The target is a PIN domain-containing protein, from a family best known for cutting RNA. Its binding site is mostly helical, with a short stretch of loop, and mixes nonpolar side chains with polar and charged ones.

Target sequence: MRPIYIDVCALSRPFDDQSFLRIRLETEALNLILLNVREGRYTLLISPVHLNEIEAISETYERVELLLILDKLGEPIKVDLTKTRERAEELVKLNFGVADAAHIAFAEQAGAQFITCDDILIKKCLKHQMKVWCGSPVTFCEKEDLK

The starting design, a 94-residue minibinder: MSEEEELKEFNKFYYRYQYKRMKRILKRLYKKVERAKDSGLSEETIKEIERQLKAIKKLYEIFKDNGIVDDDDDDIEAVVDEVLSMLKEIKKQQ

A model of the two together, with the target as the first chain:
Amino acid sequence: MRPIYIDVCALSRPFDDQSFLRIRLETEALNLILLNVREGRYTLLISPVHLNEIEAISETYERVELLLILDKLGEPIKVDLTKTRERAEELVKLNFGVADAAHIAFAEQAGAQFITCDDILIKKCLKHQMKVWCGSPVTFCEKEDLK
Amino acid sequence: MSEEEELKEFNKFYYRYQYKRMKRILKRLYKKVERAKDSGLSEETIKEIERQLKAIKKLYEIFKDNGIVDDDDDDIEAVVDEVLSMLKEIKKQQ
């Protein structure tokens, strides 16, 4: 099964203001990806960064729903934590935010395709030639020909 | 090093950076609200600042629970309360 890693900003899109077209499109793409995880086409990986970030969410409903999604669909990541932390430290020095750096470091160590809704982060990933595919939920659905 | 110790080192790295970021955001919110005392803020901006302050309070509890907060640091809760107080004054004037 092919591993994928979805950061919290992408996972939380369904809880964002759906009156914006971009938010609705990203939400629909995410739902299609999660359907394919449930059908066994992809393995959705969970890292300690997911738990740390979700714990910090103040809205109880959103926090609980995200934890339920990860519990139902996700698989705990198994990687060398020291190598991962060292890689995240490198990325922070390249001006990545620590959460972004940590997410990417985990995705790289697991060989997982990295999915985010953050355009600036995607540009940074392309600029610094990350070891894994990086893109939006919409772009992921397009390249994987998901319907 | 055990897996538990490695996770603790990862979280120490992670939360130290997040604490620095939280302090930077709070300082920026303080300055933004202070500068807006005369010019005011839109209702949408006020709500967003209030949401961010609530998130900061929750994050501060997480940092305290993980032993990240320094003894020499300012009282983060007092600063948050001061920003909220300034927001209440702005709302009264609009």

The binder's first helix lies across target residues including Val49, Asn52, Arg85, Val98 and Phe106, while its second meets the target from Glu55 to Ser58. Each step makes substitutions in the binder and is compared with the baseline, the best design so far. All structures and binding outcomes here come from computer prediction, not from measurement.

## Step 1: positions 7, 10 and 15

The first variant is Leu7→Lys + Phe10→Tyr + Tyr15→Phe, all in the first helix. Leu7 rests on target Pro48, Phe10 lies against target Val49, Arg85, Ala102 and Phe106, and Tyr15 hydrogen-bonds to target Asn52.

Predicted affinity falls sharply, and the starting design stays. The variant cannot be placed reliably on the target. Adding polar groups at largely nonpolar contacts may hurt, as may removing the Tyr15 hydroxyl.

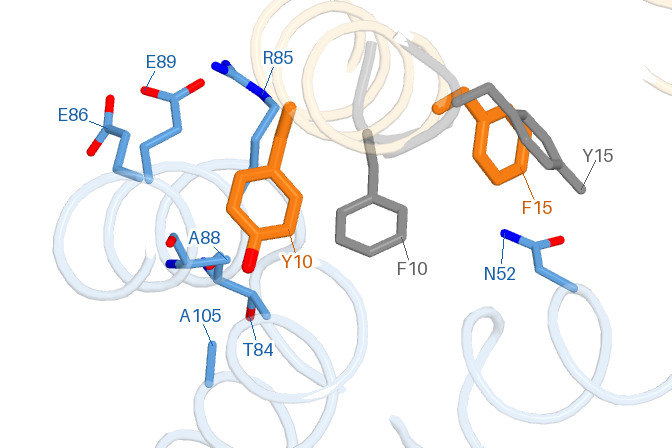
Phe10→Tyr + Tyr15→Phe overlaid on the baseline's pose near target Asn52 and Arg85, with old side chains gray, new ones orange and target residues blue. In every panel, a dashed line is a polar contact in that particular model; the text follows the consensus of the predictions, so the two can differ.

## Step 2: positions 13 and 54

Next comes Phe13→Trp + Lys54→Arg. Phe13 sits against target Arg85, Ala88, Glu89, Val92 and Val98, whereas Lys54 only grazes target Ser58.

Predicted affinity is essentially unchanged, so neither substitution is kept. Trp13 and binder Tyr17 gain hydrogen bonds to target Glu89, but Trp13 leaves target Val92 and binder Glu6 loses its bond to target Thr82. Arg54 finds no lasting partner. Gains and losses may simply cancel.

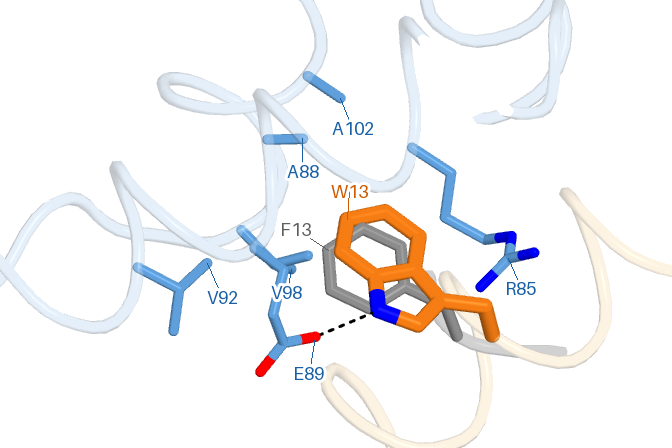
Phe13→Trp among target Arg85, Ala88, Glu89, Val92 and Val98.

## Step 3: positions 13, 55 and 58

This step tries Phe13→Trp + Ala55→Ser + Lys58→Arg. Phe13 occupies the patch around target Ala88, and binder Ala55 skims target Ser58. Lys58 hydrogen-bonds to the backbone of target Glu55 and lies along target Ala56, Ile57 and Ser58, near the like-charged Arg63.

Predicted affinity rises, and all three substitutions enter the baseline. Arg58 keeps the backbone bond, adds another to target Ile57 and forms a salt bridge with target Glu55. Trp13 and binder Tyr17 again bond to target Glu89, while Ser55 makes no stable contact. Arginine's broad guanidinium group can serve several acceptors at once, making it a likely contributor, though it is not tested alone.

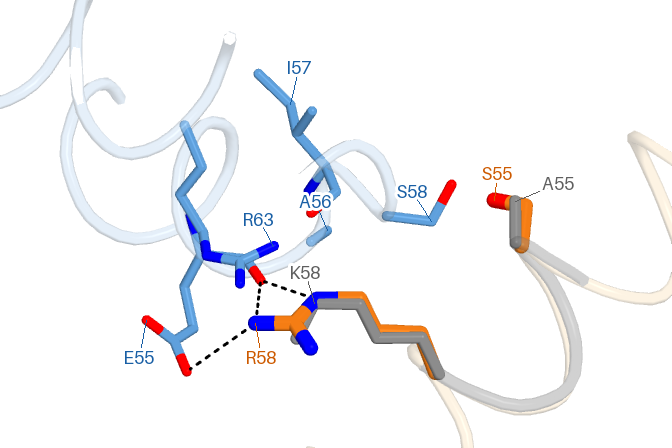
Lys58→Arg + Ala55→Ser beside target Glu55, Ala56, Ile57, Ser58 and Arg63.

## Step 4: positions 10 and 44

In Phe10→Tyr + Glu44→Tyr, only Phe10 starts at the interface, where it now touches target Pro48, Val49, Ala102 and Phe106.

The result is a fall in predicted affinity, and the baseline holds. Tyr10 hydrogen-bonds to target Asn52 but gives up Val49 and Ala102, and binder Tyr14 also loses target Val49. Tyr44 stays clear of the target. The new bond probably fails to repay the lost nonpolar packing.

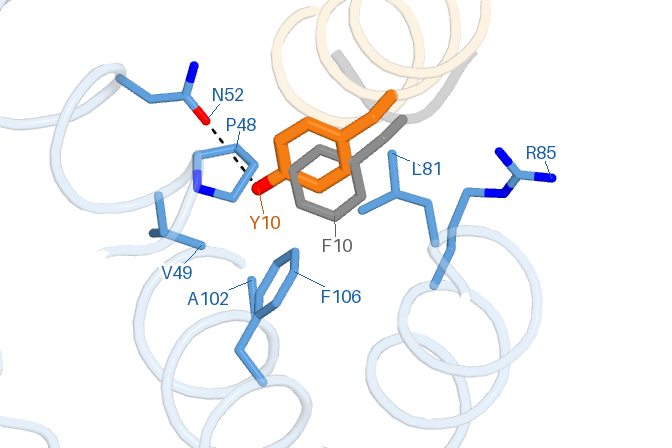
Phe10→Tyr with target Pro48, Val49, Asn52, Ala102 and Phe106.

## Step 5: positions 15, 21 and 43

The substitutions are Tyr15→Arg + Arg21→Trp + Glu43→Lys. Tyr15 leans on target Asn52 and hydrogen-bonds to it, while the other two have no regular partner on the target.

Predicted affinity drops steeply, and the variant is discarded. Arg15 keeps the Asn52 contacts and even adds a salt bridge to target Glu55; Trp21 and Lys43 remain unengaged. Elsewhere, binder Glu6 leaves target Leu81 and binder Tyr17 leaves target Glu89. A new salt bridge is no guarantee of progress, and these contacts do not fully explain the fall.

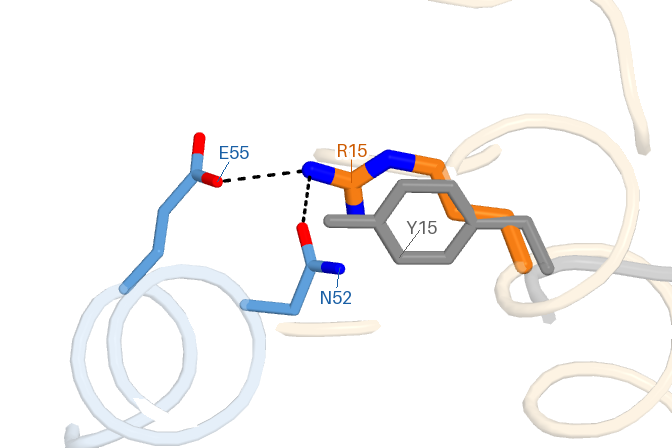
Tyr15→Arg next to target Asn52 and Glu55.

## Step 6: positions 7 and 14

Leu7→Phe + Tyr14→Phe changes the residue on target Pro48 and the ring lying against target Val49, Asn52, Val98 and Ala99.

A large fall in predicted affinity leaves the baseline in place. Phe7 additionally reaches target Leu81, and Phe14 keeps the tyrosine's neighbours. However, binder Tyr17 loses target Glu89 and binder Gln18 loses target Val98, suggesting that this part of the helix sits less snugly.

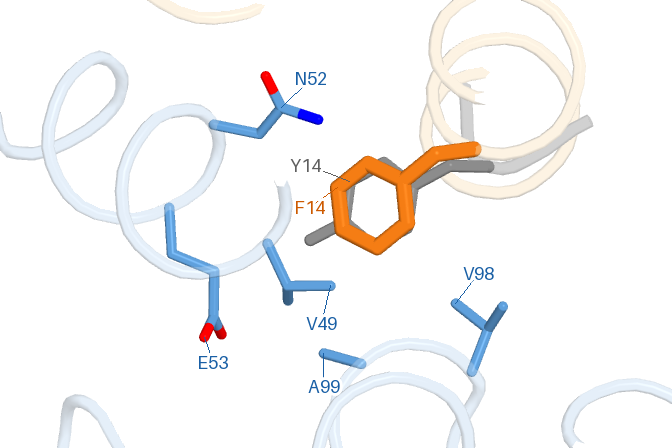
Tyr14→Phe among target Val49, Asn52, Glu53, Val98 and Ala99.

## Step 7: positions 3, 54 and 62

Here the variant is Glu3→Asp + Lys54→Tyr + Ile62→Phe. Glu3 brushes target Leu81, Lys54 now rests on target Ser58, and Ile62 sits against target Glu55 and Ala56.

Predicted affinity falls, so nothing carries forward. Asp3 remains marginal, and neither new ring settles on the target. Binder Arg58 also loses both its backbone bonds and its contact with target Ala56. The bulkier residues may keep the second helix from seating closely.

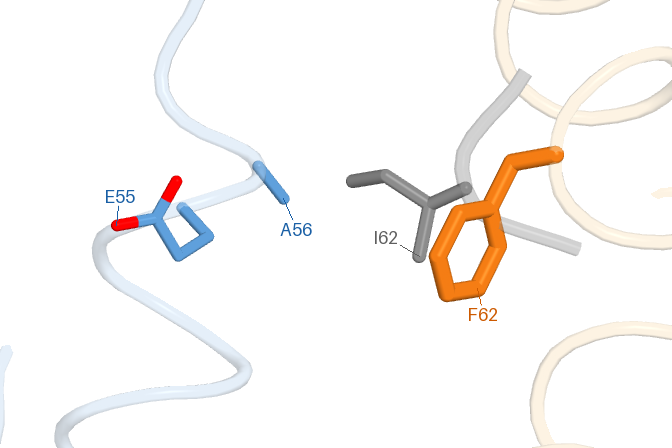
Ile62→Phe near target Glu55 and Ala56.

## Step 8: positions 15, 54 and 58

Tyr15→Glu + Lys54→Arg + Arg58→Glu replaces the binder's partners for target Asn52, Ser58 and Glu55, respectively.

Predicted affinity is far lower, no dependable pose emerges, and the baseline is retained. Glutamate at binder position 58 cannot donate arginine's hydrogen bonds, and both new carboxylates could be repelled by target Glu55.

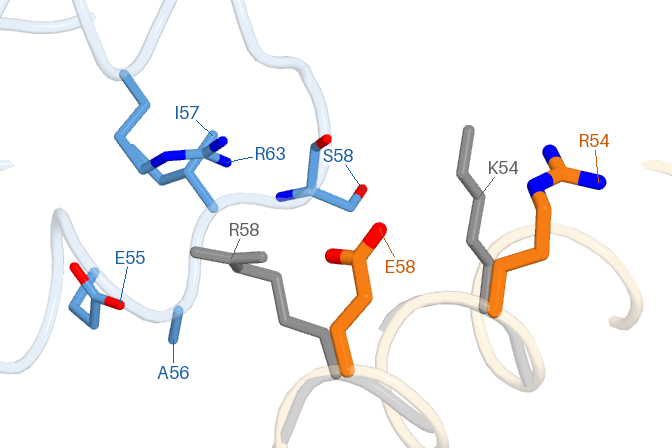
Arg58→Glu + Lys54→Arg overlaid on the baseline's pose, beside target Glu55, Ser58 and Arg63.

## Step 9: positions 9, 11 and 18

This variant carries Glu9→Ile + Asn11→Ser + Gln18→Asn. Glu9 hardly reaches target Arg85, Asn11 hydrogen-bonds to target Asn52, and Gln18 touches target Val98.

The variant is dropped after a steep fall in predicted affinity. Its placement is uncertain, but the shorter side chains at binder positions 11 and 18 may fall short of their partners.

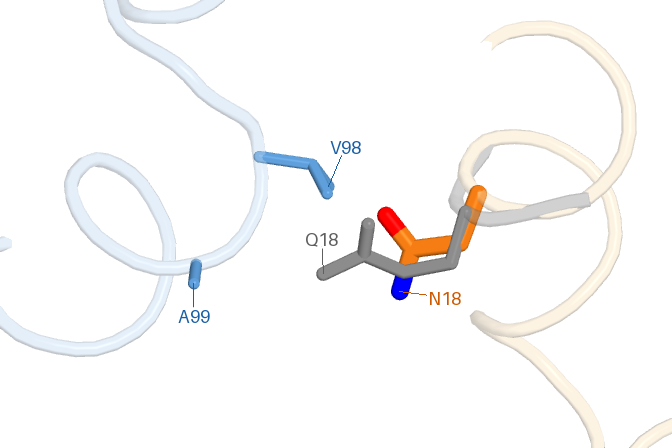
Gln18→Asn overlaid on the baseline's pose, near target Val98 and Ala99.

## Step 10: positions 10, 18 and 34

Phe10→Tyr + Gln18→Met + Glu34→Lys alters the ring on target Val49 and Ala102, the side chain on target Val98, and a residue outside the interface.

Predicted affinity falls heavily, and the baseline stands. Met18 preserves the Val98 contact, and Lys34 makes none. As in step 4, Tyr10 trades target Val49 and Ala102 for a bond to Asn52, and binder Tyr14 loses target Val49. That exchange probably costs something again, but does not explain why this fall is larger.

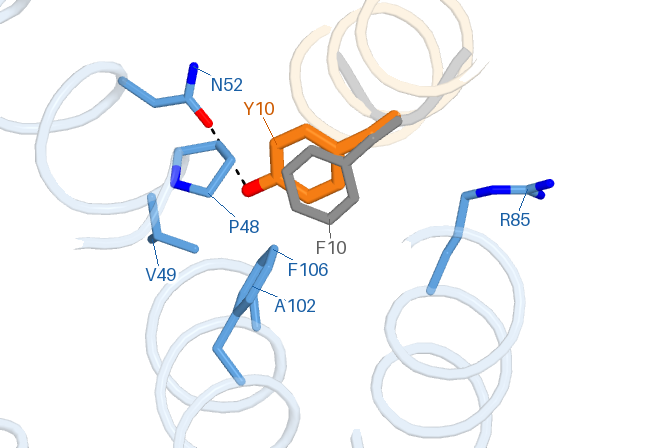
Phe10→Tyr surrounded by target Pro48, Val49, Asn52, Ala102 and Phe106.

## Step 11: positions 6 and 11

The next pair is Glu6→Tyr + Asn11→Lys. Glu6 lies against target Leu81, and Asn11 hydrogen-bonds to target Asn52.

Predicted affinity plunges, and neither change is adopted. With no trustworthy pose, the cause is open. Both variants that replace Asn11 fare badly, hinting that its compact amide suits target Asn52.

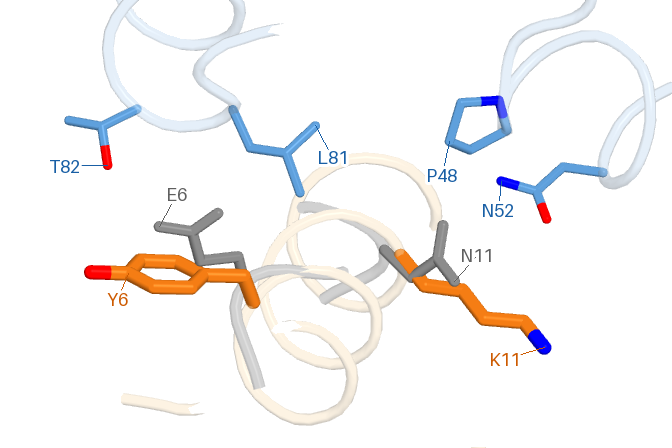
Glu6→Tyr + Asn11→Lys with target Pro48, Asn52, Leu81 and Thr82.

## Step 12: positions 10, 15 and 58

Phe10→Met + Tyr15→Phe + Arg58→Leu spans both helices. Phe10 covers the nonpolar patch at target Val49, Tyr15 bonds to target Asn52, and Arg58 engages target Glu55 and Ile57.

Again the baseline stays, as predicted affinity falls sharply and the pose becomes unreliable. Neither Phe15 nor Leu58 has a side chain that can hydrogen-bond, and flexible methionine may be a poor stand-in for a flat ring.

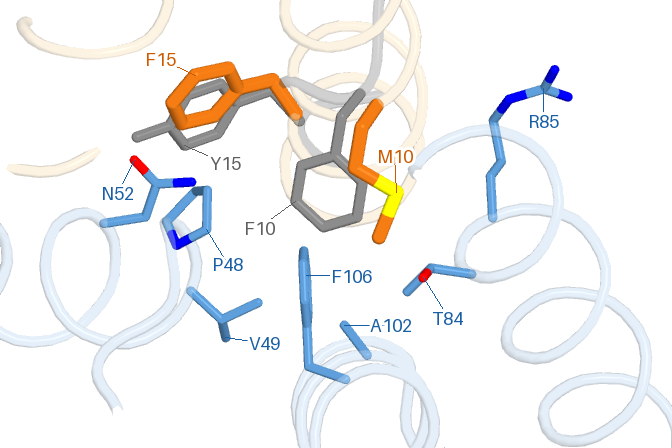
Phe10→Met + Tyr15→Phe near target Val49, Asn52, Ala102 and Phe106.

## Step 13: positions 14 and 18

With Tyr14→Phe + Gln18→Leu, two residues touching target Val98 become less polar. Tyr14 also contacts target Val49, Asn52 and Ala99.

Predicted affinity declines steeply, and the pair is set aside. Phe14 exchanges target Val98 for Glu53, Leu18 loses its hold on the target, and binder Tyr17 leaves target Glu89 and Val92. The helix appears to loosen here, despite the added hydrophobicity.

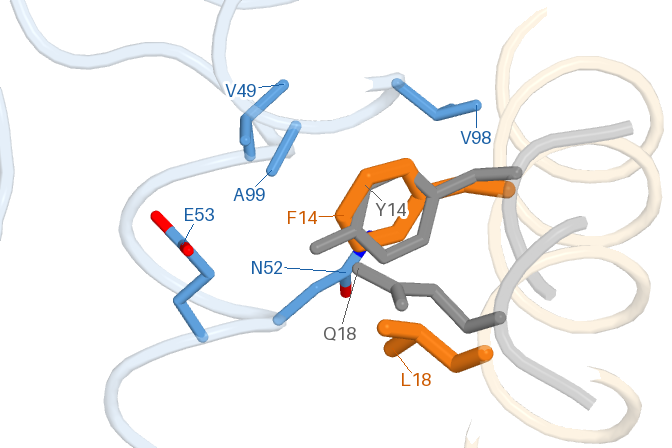
Tyr14→Phe + Gln18→Leu around target Val49, Asn52, Glu53, Val98 and Ala99.

## Step 14: positions 6, 10 and 58

Now comes Glu6→Lys + Phe10→Ile + Arg58→Tyr. Glu6 touches target Leu81, Phe10 sits on target Val49, Ala102 and their neighbours, and Arg58 makes the salt bridge to target Glu55.

There is a large drop in predicted affinity, so the baseline continues. No pose is credible enough to inspect. Isoleucine may cover less surface than the ring, and tyrosine cannot form the salt bridge.

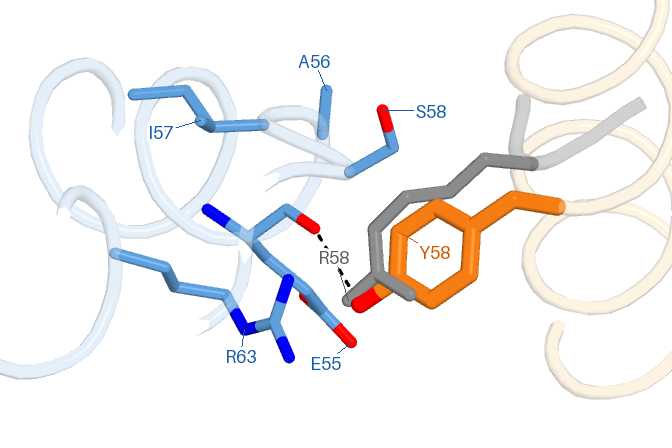
Arg58→Tyr beside target Glu55, Ala56, Ile57, Ser58 and Arg63.

## Step 15: positions 17, 18 and 58

The variant is Tyr17→Phe + Gln18→Asn + Arg58→Tyr. Tyr17 bonds to target Glu89 and touches Val92 and Val98. Gln18 shares target Val98, while Arg58 bonds to target Glu55 and Ile57.

Predicted affinity ends far below the baseline's, and the variant is rejected. Phe17 retains only target Val98, which Asn18 scarcely reaches. Tyr58 hydrogen-bonds to target Arg63 and the Glu55 backbone, but lacks the salt bridge and the Ile57 bond. Losses on both helices probably add up.

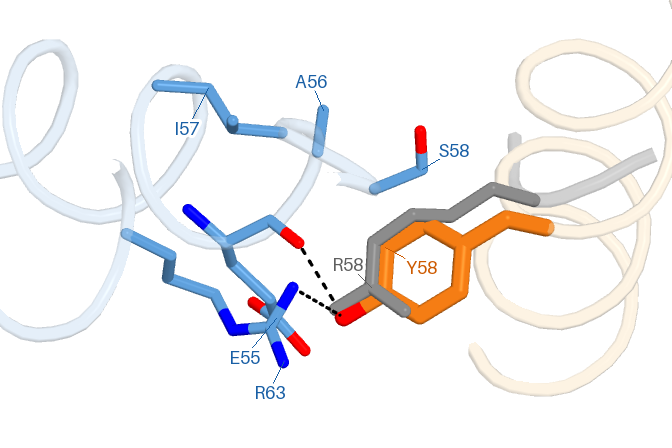
Arg58→Tyr with target Glu55, Ile57 and Arg63.

## Step 16: positions 6 and 54

This step pairs Glu6→Trp + Lys54→Arg. Glu6 rests on target Leu81, and Lys54 on target Ser58.

Predicted affinity rises, and both substitutions join the baseline. Trp6 spreads over target Leu81, Arg85 and Phe106 and hydrogen-bonds to the Leu81 backbone. Arg54 only brushes target Ser58 and Glu59. Binder Phe10 gives up target Pro48 and Phe106, while Trp13 gains target Val92 and loses its Glu89 bond. The indole, a broad surface with a hydrogen-bond donor, is the likelier source of the gain, although the two changes are not separated.

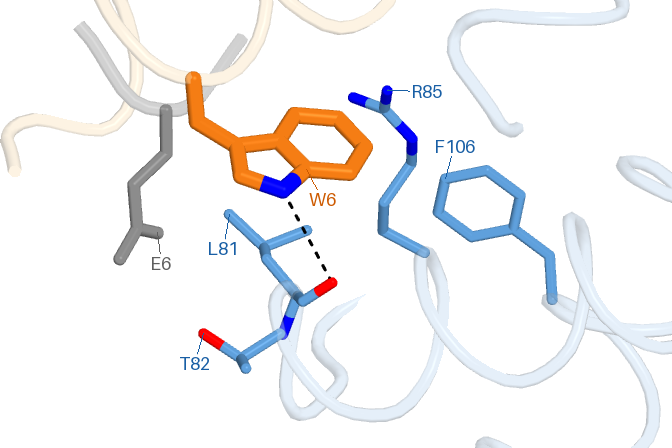
Glu6→Trp among target Leu81, Thr82, Arg85 and Phe106.

## Step 17: positions 14, 17 and 50

Tyr14→Phe + Tyr17→Lys + Glu50→Gln follows. Tyr14 now contacts target Asn52, Val98 and Ala99, Tyr17 covers target Val92 and Val98, and Glu50 has no lasting contact.

Predicted affinity falls a long way, leaving the baseline as it is. Phe14 adds target Val49 and binder Phe10 regains target Phe106, but Lys17 loses target Val92; Gln50 stays unengaged. Lysine probably covers the valines poorly. Every variant with Phe14 has fared badly, though the contacts reveal no clear role for the missing hydroxyl.

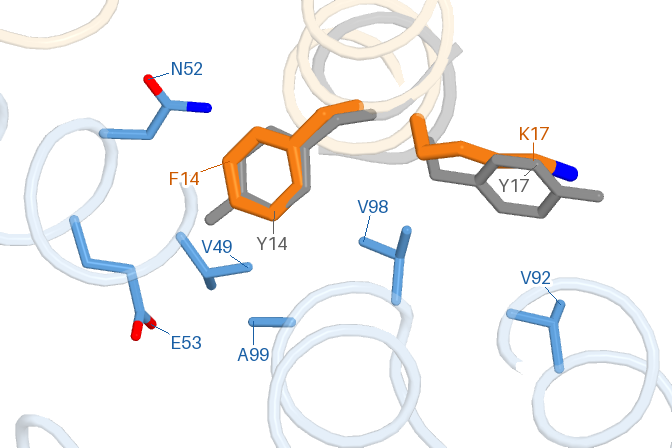
Tyr14→Phe + Tyr17→Lys near target Val49, Asn52, Val92, Val98 and Ala99.

## Step 18: positions 10 and 47

In Phe10→Tyr + Lys47→Leu, Phe10 starts against target Val49 and Ala102, and Lys47 is off the interface.

Predicted affinity drops sharply, and neither substitution is kept. Tyr10 holds its neighbours and adds target Val98, while Leu47 remains unengaged. The binder shifts, making new contacts near its N-terminus, but Trp6 loses target Arg85 and Tyr14 loses target Asn52 and Ala99. Accommodating the hydroxyl may displace the helix.

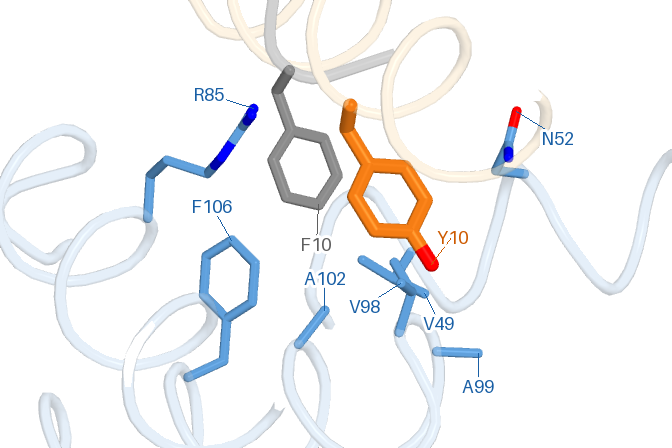
Phe10→Tyr among target Val49, Val98, Ala102 and Phe106.

The best design overall is the baseline from step 16, carrying Glu6→Trp + Phe13→Trp + Lys54→Arg + Ala55→Ser + Lys58→Arg. Its predicted affinity exceeds the starting design's, and its interface is modelled with confidence.

Final sequence: MSEEEWLKEFNKWYYRYQYKRMKRILKRLYKKVERAKDSGLSEETIKEIERQLRSIKRLYEIFKDNGIVDDDDDDIEAVVDEVLSMLKEIKKQQ

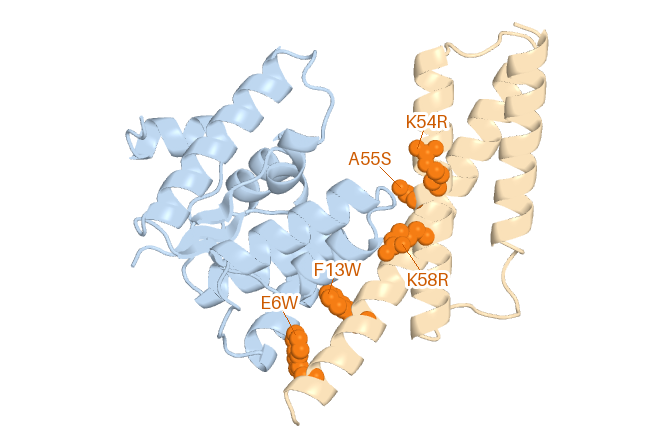
The final complex, with the target pale blue, the binder pale orange and side chains that differ from the start as orange spheres.

## What this target wants

The predictions favor an aromatic face on the binder's first helix. Trp6 covers target Leu81, Arg85 and Phe106, and Phe10 sits on target Val49 and Ala102. Tryptophan fits position 13, between target Arg85 and Val98, though it shows no clear advantage over phenylalanine. Tyr14, Tyr17 and Gln18 gather around target Val98, and Leu7 rests on target Pro48.

Polar partners are favored elsewhere. Binder Asn11 and Tyr15 hydrogen-bond to target Asn52. On the second helix, Arg58 pairs with target Glu55 and the nearby backbone, supported by aliphatic Leu59 and Ile62 against target Ala56. Binder positions 54 and 55 make little direct contact.

The predictions argue against replacing binder Phe10, even with tyrosine, and against removing the hydroxyl of Tyr14 or Tyr15, changing Asn11 or Gln18, giving up Arg58, or putting rings at positions 54 and 62. Because every substitution is tested in combination, these are patterns rather than isolated effects. Overall, they favor adding packing and hydrogen bonds while preserving the contacts that already seat both helices.